# Editing a nanobody against a plant C2 domain protein

We start with a 123-residue nanobody, modelled with its CDR3 lying across strands and loops of a C2 domain-containing protein from flowering plants. Every structure and binding effect described here is computed, not measured.

Target: MGKGILEVKLVDAKGLLNTEAIVSGLVSGKMDPYVVIQYRNQEKTSSVARGQGTNPTWNETFKFLVQYSGDNSQHKLILRIMDQDTFTADDFVGQATINVADVILLGMENGKGELHTCKHRVVLADQTYCGEIRVGVTFTPKVDEDTSEELGGWRDSFHY

Starting nanobody: QVQLQESGGGLVQAGSSLRLACAATGSVSSILAMGWYRQAPGKQRGMVAIIFRNGTIYYADSVKGRFTISRDNAKNTVYLQMNSLKPEDTATYYCHAVGIYEEDGILFPHQYWGQGTQVTVSS

Predicted complex (target, then binder):
């Protein structure tokens, strides 16, 4: 039905806790956090905030393709916060979930939908809330106006 | 805020047993994990044993089978039973707690340390 671009601005996080670092004895050590952002079947990974510990900053923007067919339950952003490890698998730190169905629907109706940058709670593996992550979301629909000529999709997206 | 008070250290001979206790007071309902670290002179502080609120327990490899961590939730106290002590176990033992507290609308982790109790194991 509707198509467009979901733009995700990953700003920063505060108050992160890597509980696996407690076990390894690196309680005061600096985390190297990064974020894996998932929207449906698309996944994008932030840079590693090397040595920034529990309060990292990224200021990165990611773009996701949206094909909206009216199933609101599938329109969530999953942000998995990870701590990079040199010698073992990276540690899971926490997760935030953002419902973006309303911002997509608003954008389709009005030509732009926006969830301004705000704090989202981070959930640890044991479902305890700890920390926050700041994320902004913008949806811009694509309009298909060519009904008389079916040459290529890129011409349709340019005019008018 | 959480305060940690350790007890039970001392001087013992190799092969002996010793039991450490650490009582937590203050905002204890927010404690996620409690445990023990140790530091010998010239060495970095290392984890010995940790018990999480959900009951999960971890031990350092060097103490597995000899040390047992346990928790009394009614007293907010963790214990470290140290059996078959070796001279290599000589260290200052620190109680450690991790709590989660709200500050400015954000739930932050906070770490707390006891002042340490000396354990000396003579050969």
């Amino acid at each position: 039905m509707g198509k467009g671009i979901l733009e995700v601005k990953l700003v920063d996080a505060k108050g992160l806790l890597n509980t696996e670092a407690i076990v390894s004895g690196l309680v005061s050590g600096k985390m190297d956090p990064y974020v894996v952002i998932q929207y449906r079947n698309q996944e994008k990974t932030s840079s590693v905030a090397r040595g920034q510990g529990t309060n990292p900053t990224w200021n990165e923007t990611f773009k996701f393709l949206v094909q909206y067919s009216g199933d609101n339950s599938q329109h969530k952003l999953i942000l998995r916060i990870m701590d990079q490890d040199t010698f073992t698998a990276d540690d899971f730190v926490g997760q935030a979930t953002i419902n973006v169905a309303d911002v997509i629907l608003l954008g389709m109706e009005n030509g732009k939908g926006e969830l301004h940058t705000c704090k989202h709670r981070v959930v640890l593996a044991d479902q305890t809330y700890c920390g926050e992550i700041r994320v902004g979301v913008t949806f811009t629909p694509k309009v298909d106006e060519d009904t008389s000529e079916e040459l290529g999709g890129w011409r349709d997206s340019f005019h008018y | 805020q959480v305060q940690l008070q350790e007890s039970g250290g001392g001087l013992v001979q190799a092969g002996s047993s010793l039991r450490l206790a650490c009582a937590a007071t203050g905002s204890v309902s927010s404690i996620l994990a409690m445990g023990w670290y140790r530091q010998a002179p010239g060495k970095q502080r290392g984890m010995v044993a940790i018990i999480f609120r959900n009951g999960t327990i971890y031990y350092a490899d060097s103490v597995k089978g000899r040390f047992t961590i346990s928790r009394d939730n009614a007293k907010n106290t963790v214990y470290l039973q140290m059996n078959s002590l070796k001279p290599e176990d000589t260290a200052t033992y620190y109680c450690h707690a991790v709590g989660i507290y709200e500050e400015d609308g954000i739930l932050f982790p906070h770490q707390y340390w006891g002042q340490g109790t000396q354990v000396t194991v003579s050969s």

Numbering runs sequentially along each chain, without an antibody scheme. The binder's I50, F52 and Y58 in CDR2 meet the target's helical I22 and V23, while framework Y37 hydrogen-bonds to the I22 backbone. In CDR3, L107 forms a backbone hydrogen bond with target G131, and P109 rests against target G15, L17 and C130. Each design is built on, and compared with, the best so far: the incumbent.

## 1. F52L

F52L, in CDR2, is predicted to weaken binding. The phenylalanine lies against target V23, and with leucine the nanobody cannot be placed reliably. Leucine is also hydrophobic, so the ring's size or shape may matter. We keep F52.

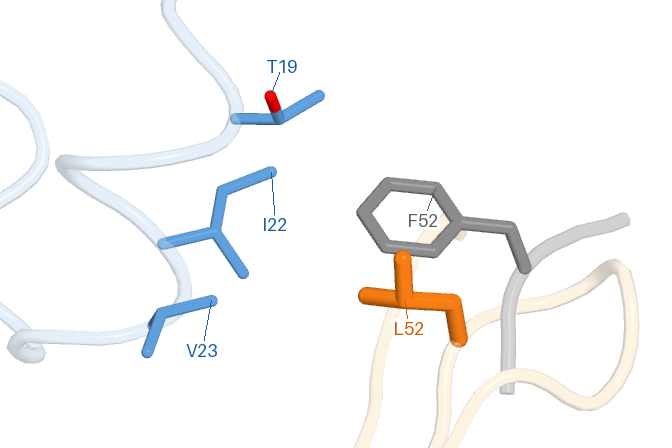
F52L beside target T19, I22 and V23, with the old side chain gray, the new one orange and target residues blue. In every panel, a dashed line is a polar contact in that particular model; a bond that most other predictions lack is treated as absent in the text.

## 2. F52N+H96I+I100M+P109H

Together, F52N+H96I+I100M+P109H are predicted to be strongly deleterious. In the incumbent, F52 meets target V23, H96 grazes target I22 and V27, and I100 and P109 share target C130. The new arrangement is uncertain. Polar replacements at nonpolar contacts could be costly, but we cannot separate the four edits, and none is kept.

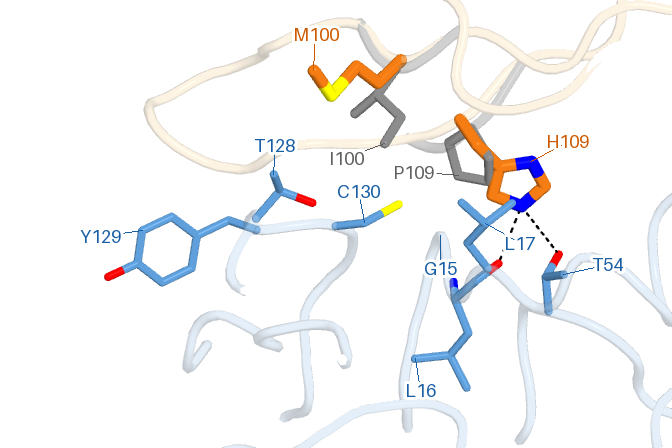
P109H+I100M with target G15, L17 and C130.

## 3. R53S

R53S is predicted to be neutral. This CDR2 arginine only brushes target T128, so there seems little to lose when serine makes no lasting contact. Binder I106 gains a contact with target K14, but the incumbent stays.

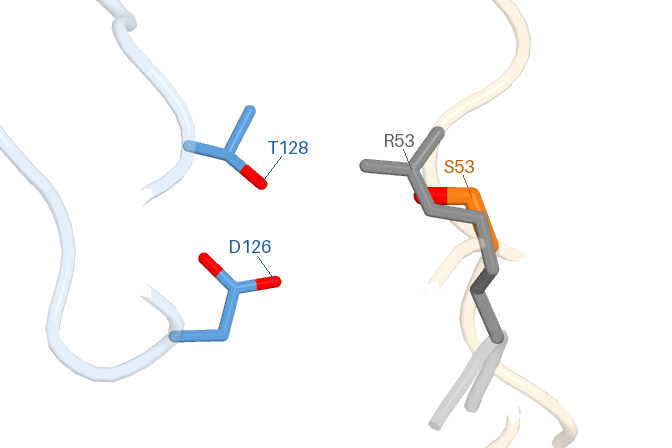
R53S near target D126 and T128.

## 4. L32Y

In CDR1, L32Y is predicted to strengthen binding greatly. Leucine only skims target L17, T19, L124 and D126. Tyrosine settles against all four, reaches target T128 and hydrogen-bonds to D126. It appears to suit this mixed patch, offering a broad ring to the leucines and a hydroxyl to the polar side. This design becomes the incumbent.

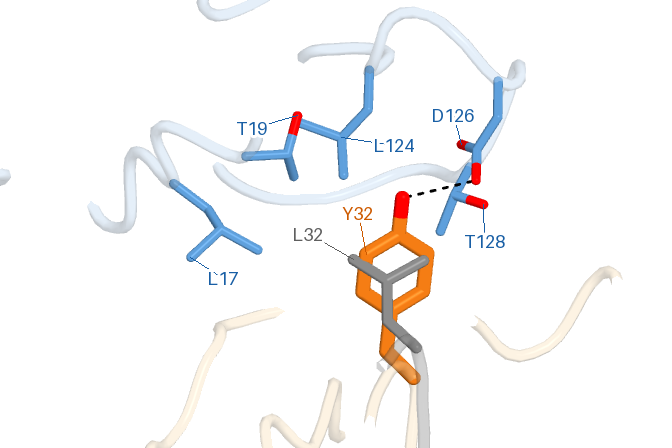
L32Y among target L17, T19, L124, D126 and T128.

## 5. Q111E

Q111E is predicted to leave binding about the same. This CDR3 position trades a glancing contact with target L17 for one with target S28, and is probably too peripheral for the added charge to matter. We keep Q111.

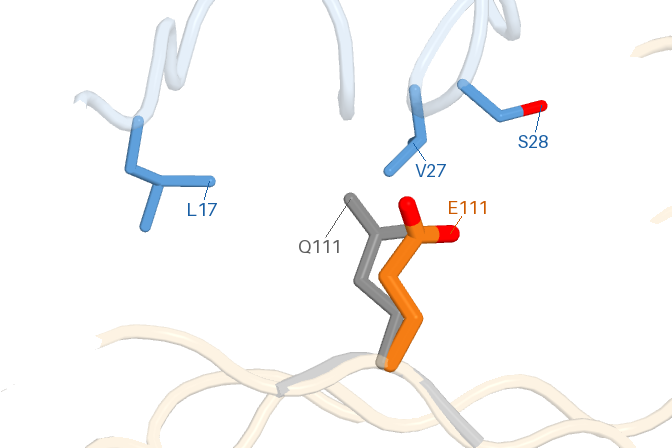
Q111E with target L17, V27 and S28.

## 6. Y32M

Y32M is predicted to impair binding severely, and leaves no dependable model of the complex. Flexible methionine has neither ring nor hydroxyl, so it presumably cannot reproduce tyrosine's fit or its hydrogen bond to target D126. Y32 stays.

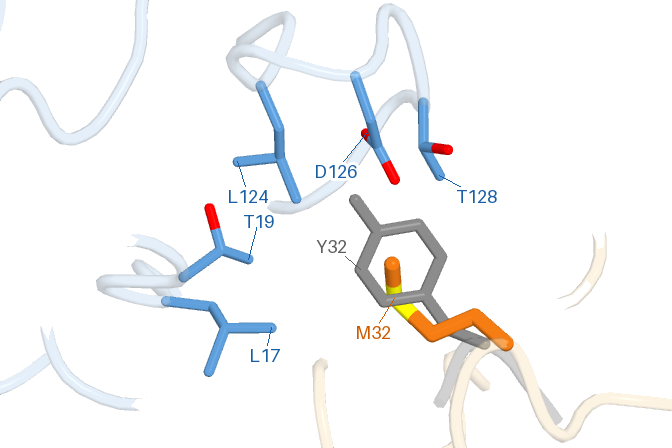
Y32M among target L17, T19, L124, D126 and T128.

## 7. G105W

For G105W, in CDR3, the predicted effect is neutral. Glycine scarcely reaches target R121, whereas tryptophan leans on it and hydrogen-bonds to it through the backbone. Binder F108 also picks up target E132. These extra contacts bring no clear advantage, for reasons they don't reveal, and G105 remains.

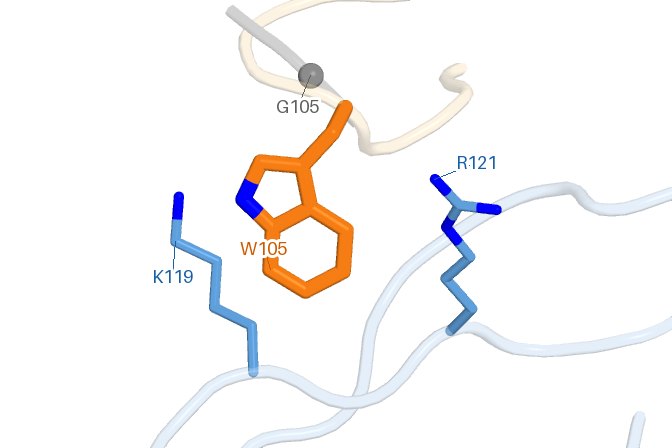
G105W beside target K119 and R121.

## 8. L107Y

L107Y is predicted to improve binding. Both CDR3 residues lie against target Y129 and make the same backbone hydrogen bond with target G131, so the contacts alone don't explain the gain. Perhaps an aromatic ring fits better against Y129. We carry Y107 forward with Y32.

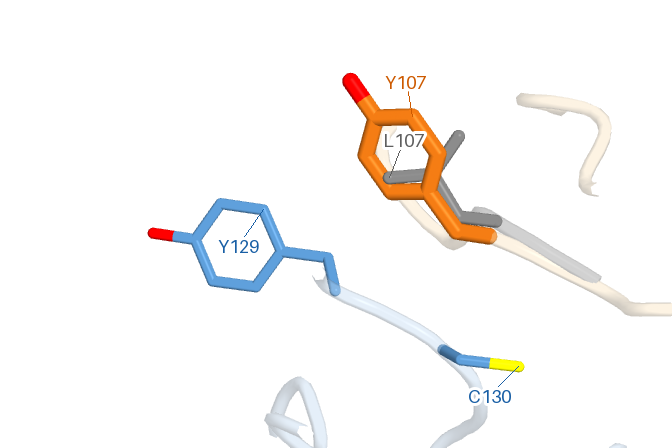
L107Y beside target Y129 and C130.

## 9. Y32S+R53N+Y58W+I106N

The combination Y32S+R53N+Y58W+I106N is predicted to weaken binding sharply, leaving the nanobody's position in doubt. Serine is probably too short to span the patch Y32 covers. However, the edits also replace Y58, against target V23, and I106, against target E132, along with the unengaged R53, so the cause is unresolved. The incumbent stands.

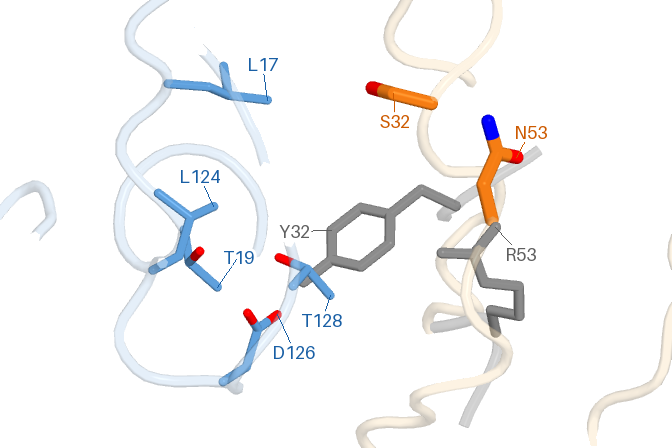
Y32S+R53N with target L17, T19, L124, D126 and T128.

## 10. F52L

On the present incumbent, F52L is again predicted to be deleterious. This time we can see that leucine loses the phenylalanine's steady contact with target V23, supporting the idea that this position needs the ring's reach. F52 is retained.

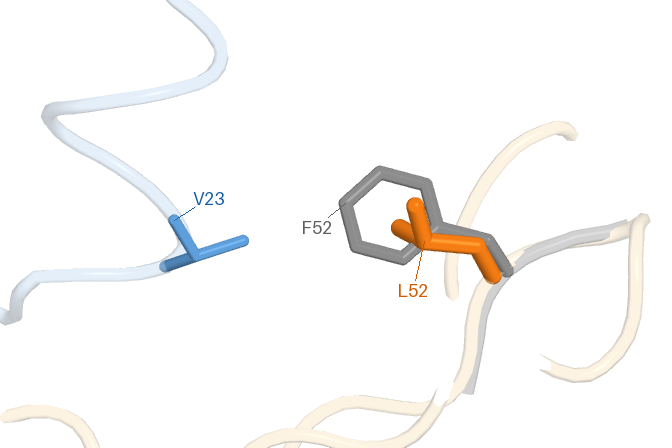
F52L near target V23.

## 11. P109T

P109T is predicted to impair binding greatly. Proline nestles against target G15, L17 and C130; with threonine, no trustworthy placement emerges. Proline's ring offers a nonpolar surface and restricts the backbone, so the edit may cost both fit and CDR3 shape. We keep P109.

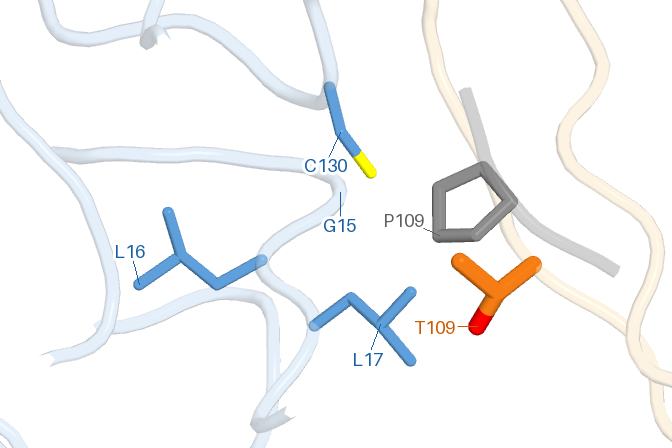
P109T with target G15, L16, L17 and C130.

## 12. S29D+Y58N+I100L+I106T

The combination S29D+Y58N+I100L+I106T is predicted to be beneficial. Where I106 lay against target E132, T106 meets target R121 and hydrogen-bonds to the target's G131 backbone, a plausible setting for a small polar residue. Binder position 29 remains unengaged, N58 still meets target V23, and L100 only grazes target T128 and C130, loosening the C130 contact.

Elsewhere, binder Y32 and I50 pick up target T19 and I22 respectively, and binder R53 hydrogen-bonds to target T128. No single edit can take the credit; all four enter the incumbent.

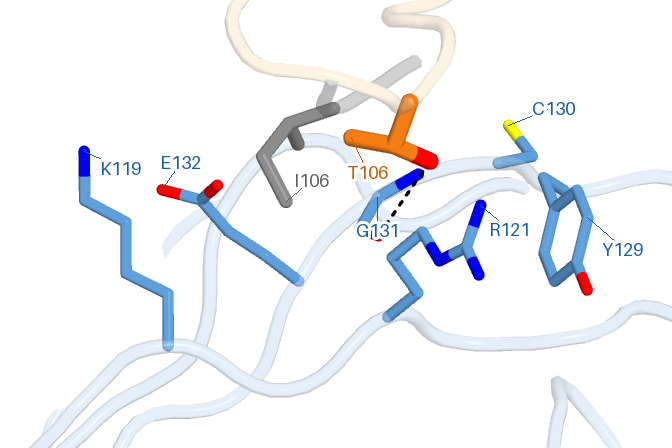
I106T with target R121, G131 and E132.

## 13. Y32R

Y32R is predicted to be highly deleterious. We might expect arginine to pair with target D126, but it holds no steady contact at all. Binder I50, R53 and V98 also lose target I22, T128 and L17, although binder T106 and Y107 gain contacts. This suggests that Y32 helps seat the wider interface, and it stays.

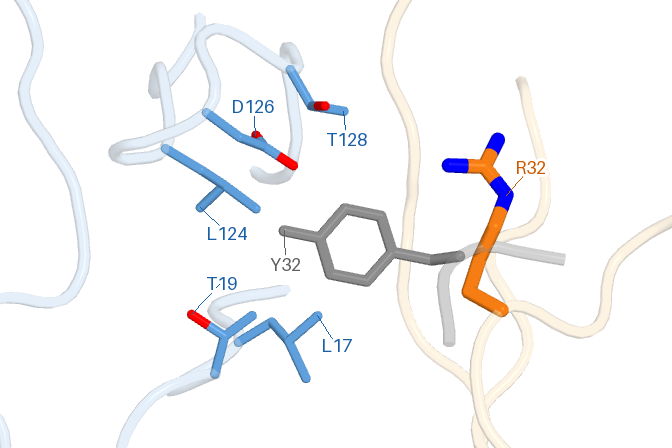
Y32R among target L17, T19, L124, D126 and T128.

## 14. R53H

With R53H, predicted binding is essentially unchanged. Histidine keeps the hydrogen bond to target T128 and adds one to target D126, while binder W113 gains contact with target V27. The extra bond may only repay the cost of displacing water. We keep R53.

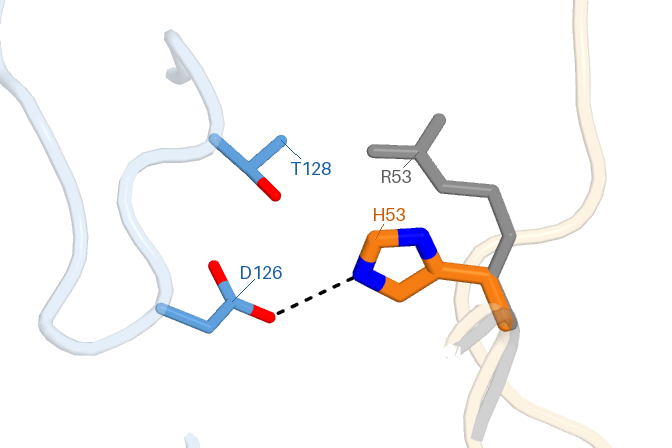
R53H beside target D126 and T128.

## 15. I50V+R53G+L100E+Y107T

I50V+R53G+L100E+Y107T is predicted to weaken binding substantially, and gives no reliable arrangement. The edits shorten the side chains facing target I22 and Y129, remove the arginine bonded to target T128, and put a charge near target C130. Any of these could contribute, and none is carried forward.

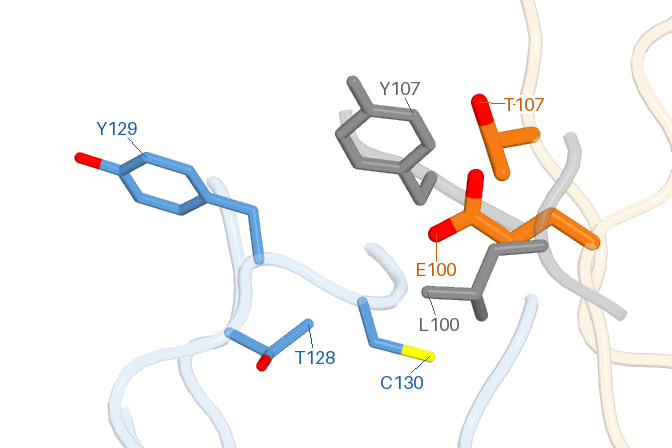
Y107T+L100E, laid onto the earlier design's pose, with target T128, Y129 and C130.

## The resulting nanobody

The best overall is design 12, carrying S29D+L32Y+Y58N+I100L+I106T+L107Y. It is predicted to bind far better than the start, with a confidently modelled interface.

Final nanobody: QVQLQESGGGLVQAGSSLRLACAATGSVDSIYAMGWYRQAPGKQRGMVAIIFRNGTINYADSVKGRFTISRDNAKNTVYLQMNSLKPEDTATYYCHAVGLYEEDGTYFPHQYWGQGTQVTVSS

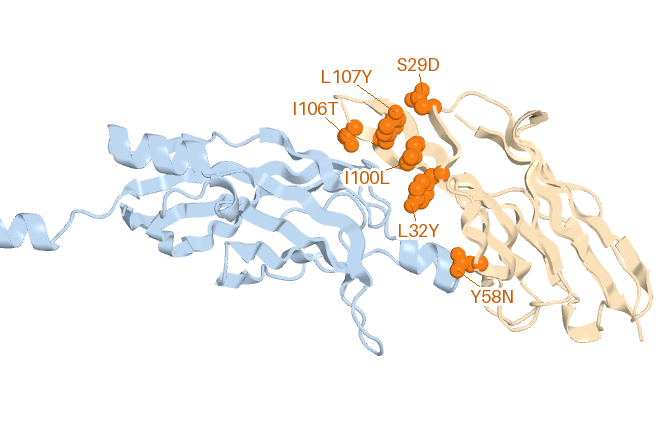
The whole final complex, with the target pale blue, the binder pale orange and side chains that differ from the start as orange spheres.

## What this target wants

Above all, the predictions favor tyrosine at binder position 32, covering target L17, T19, L124 and T128 and hydrogen-bonding to target D126. They also favor phenylalanine at 52 against the target helix, proline at 109 against target G15, L17 and C130, and tyrosine at 107 beside target Y129, its backbone bonded to target G131. Small, polar threonine at binder 106 is supported only as part of a group.

Binder positions 53, 105 and 111 tolerate the single edits tried, without gain even where hydrogen bonds are added. The predictions argue against leucine, methionine or arginine at 32, leucine at 52 and threonine at 109: at each of these binder positions, the favored design keeps a ring against the target.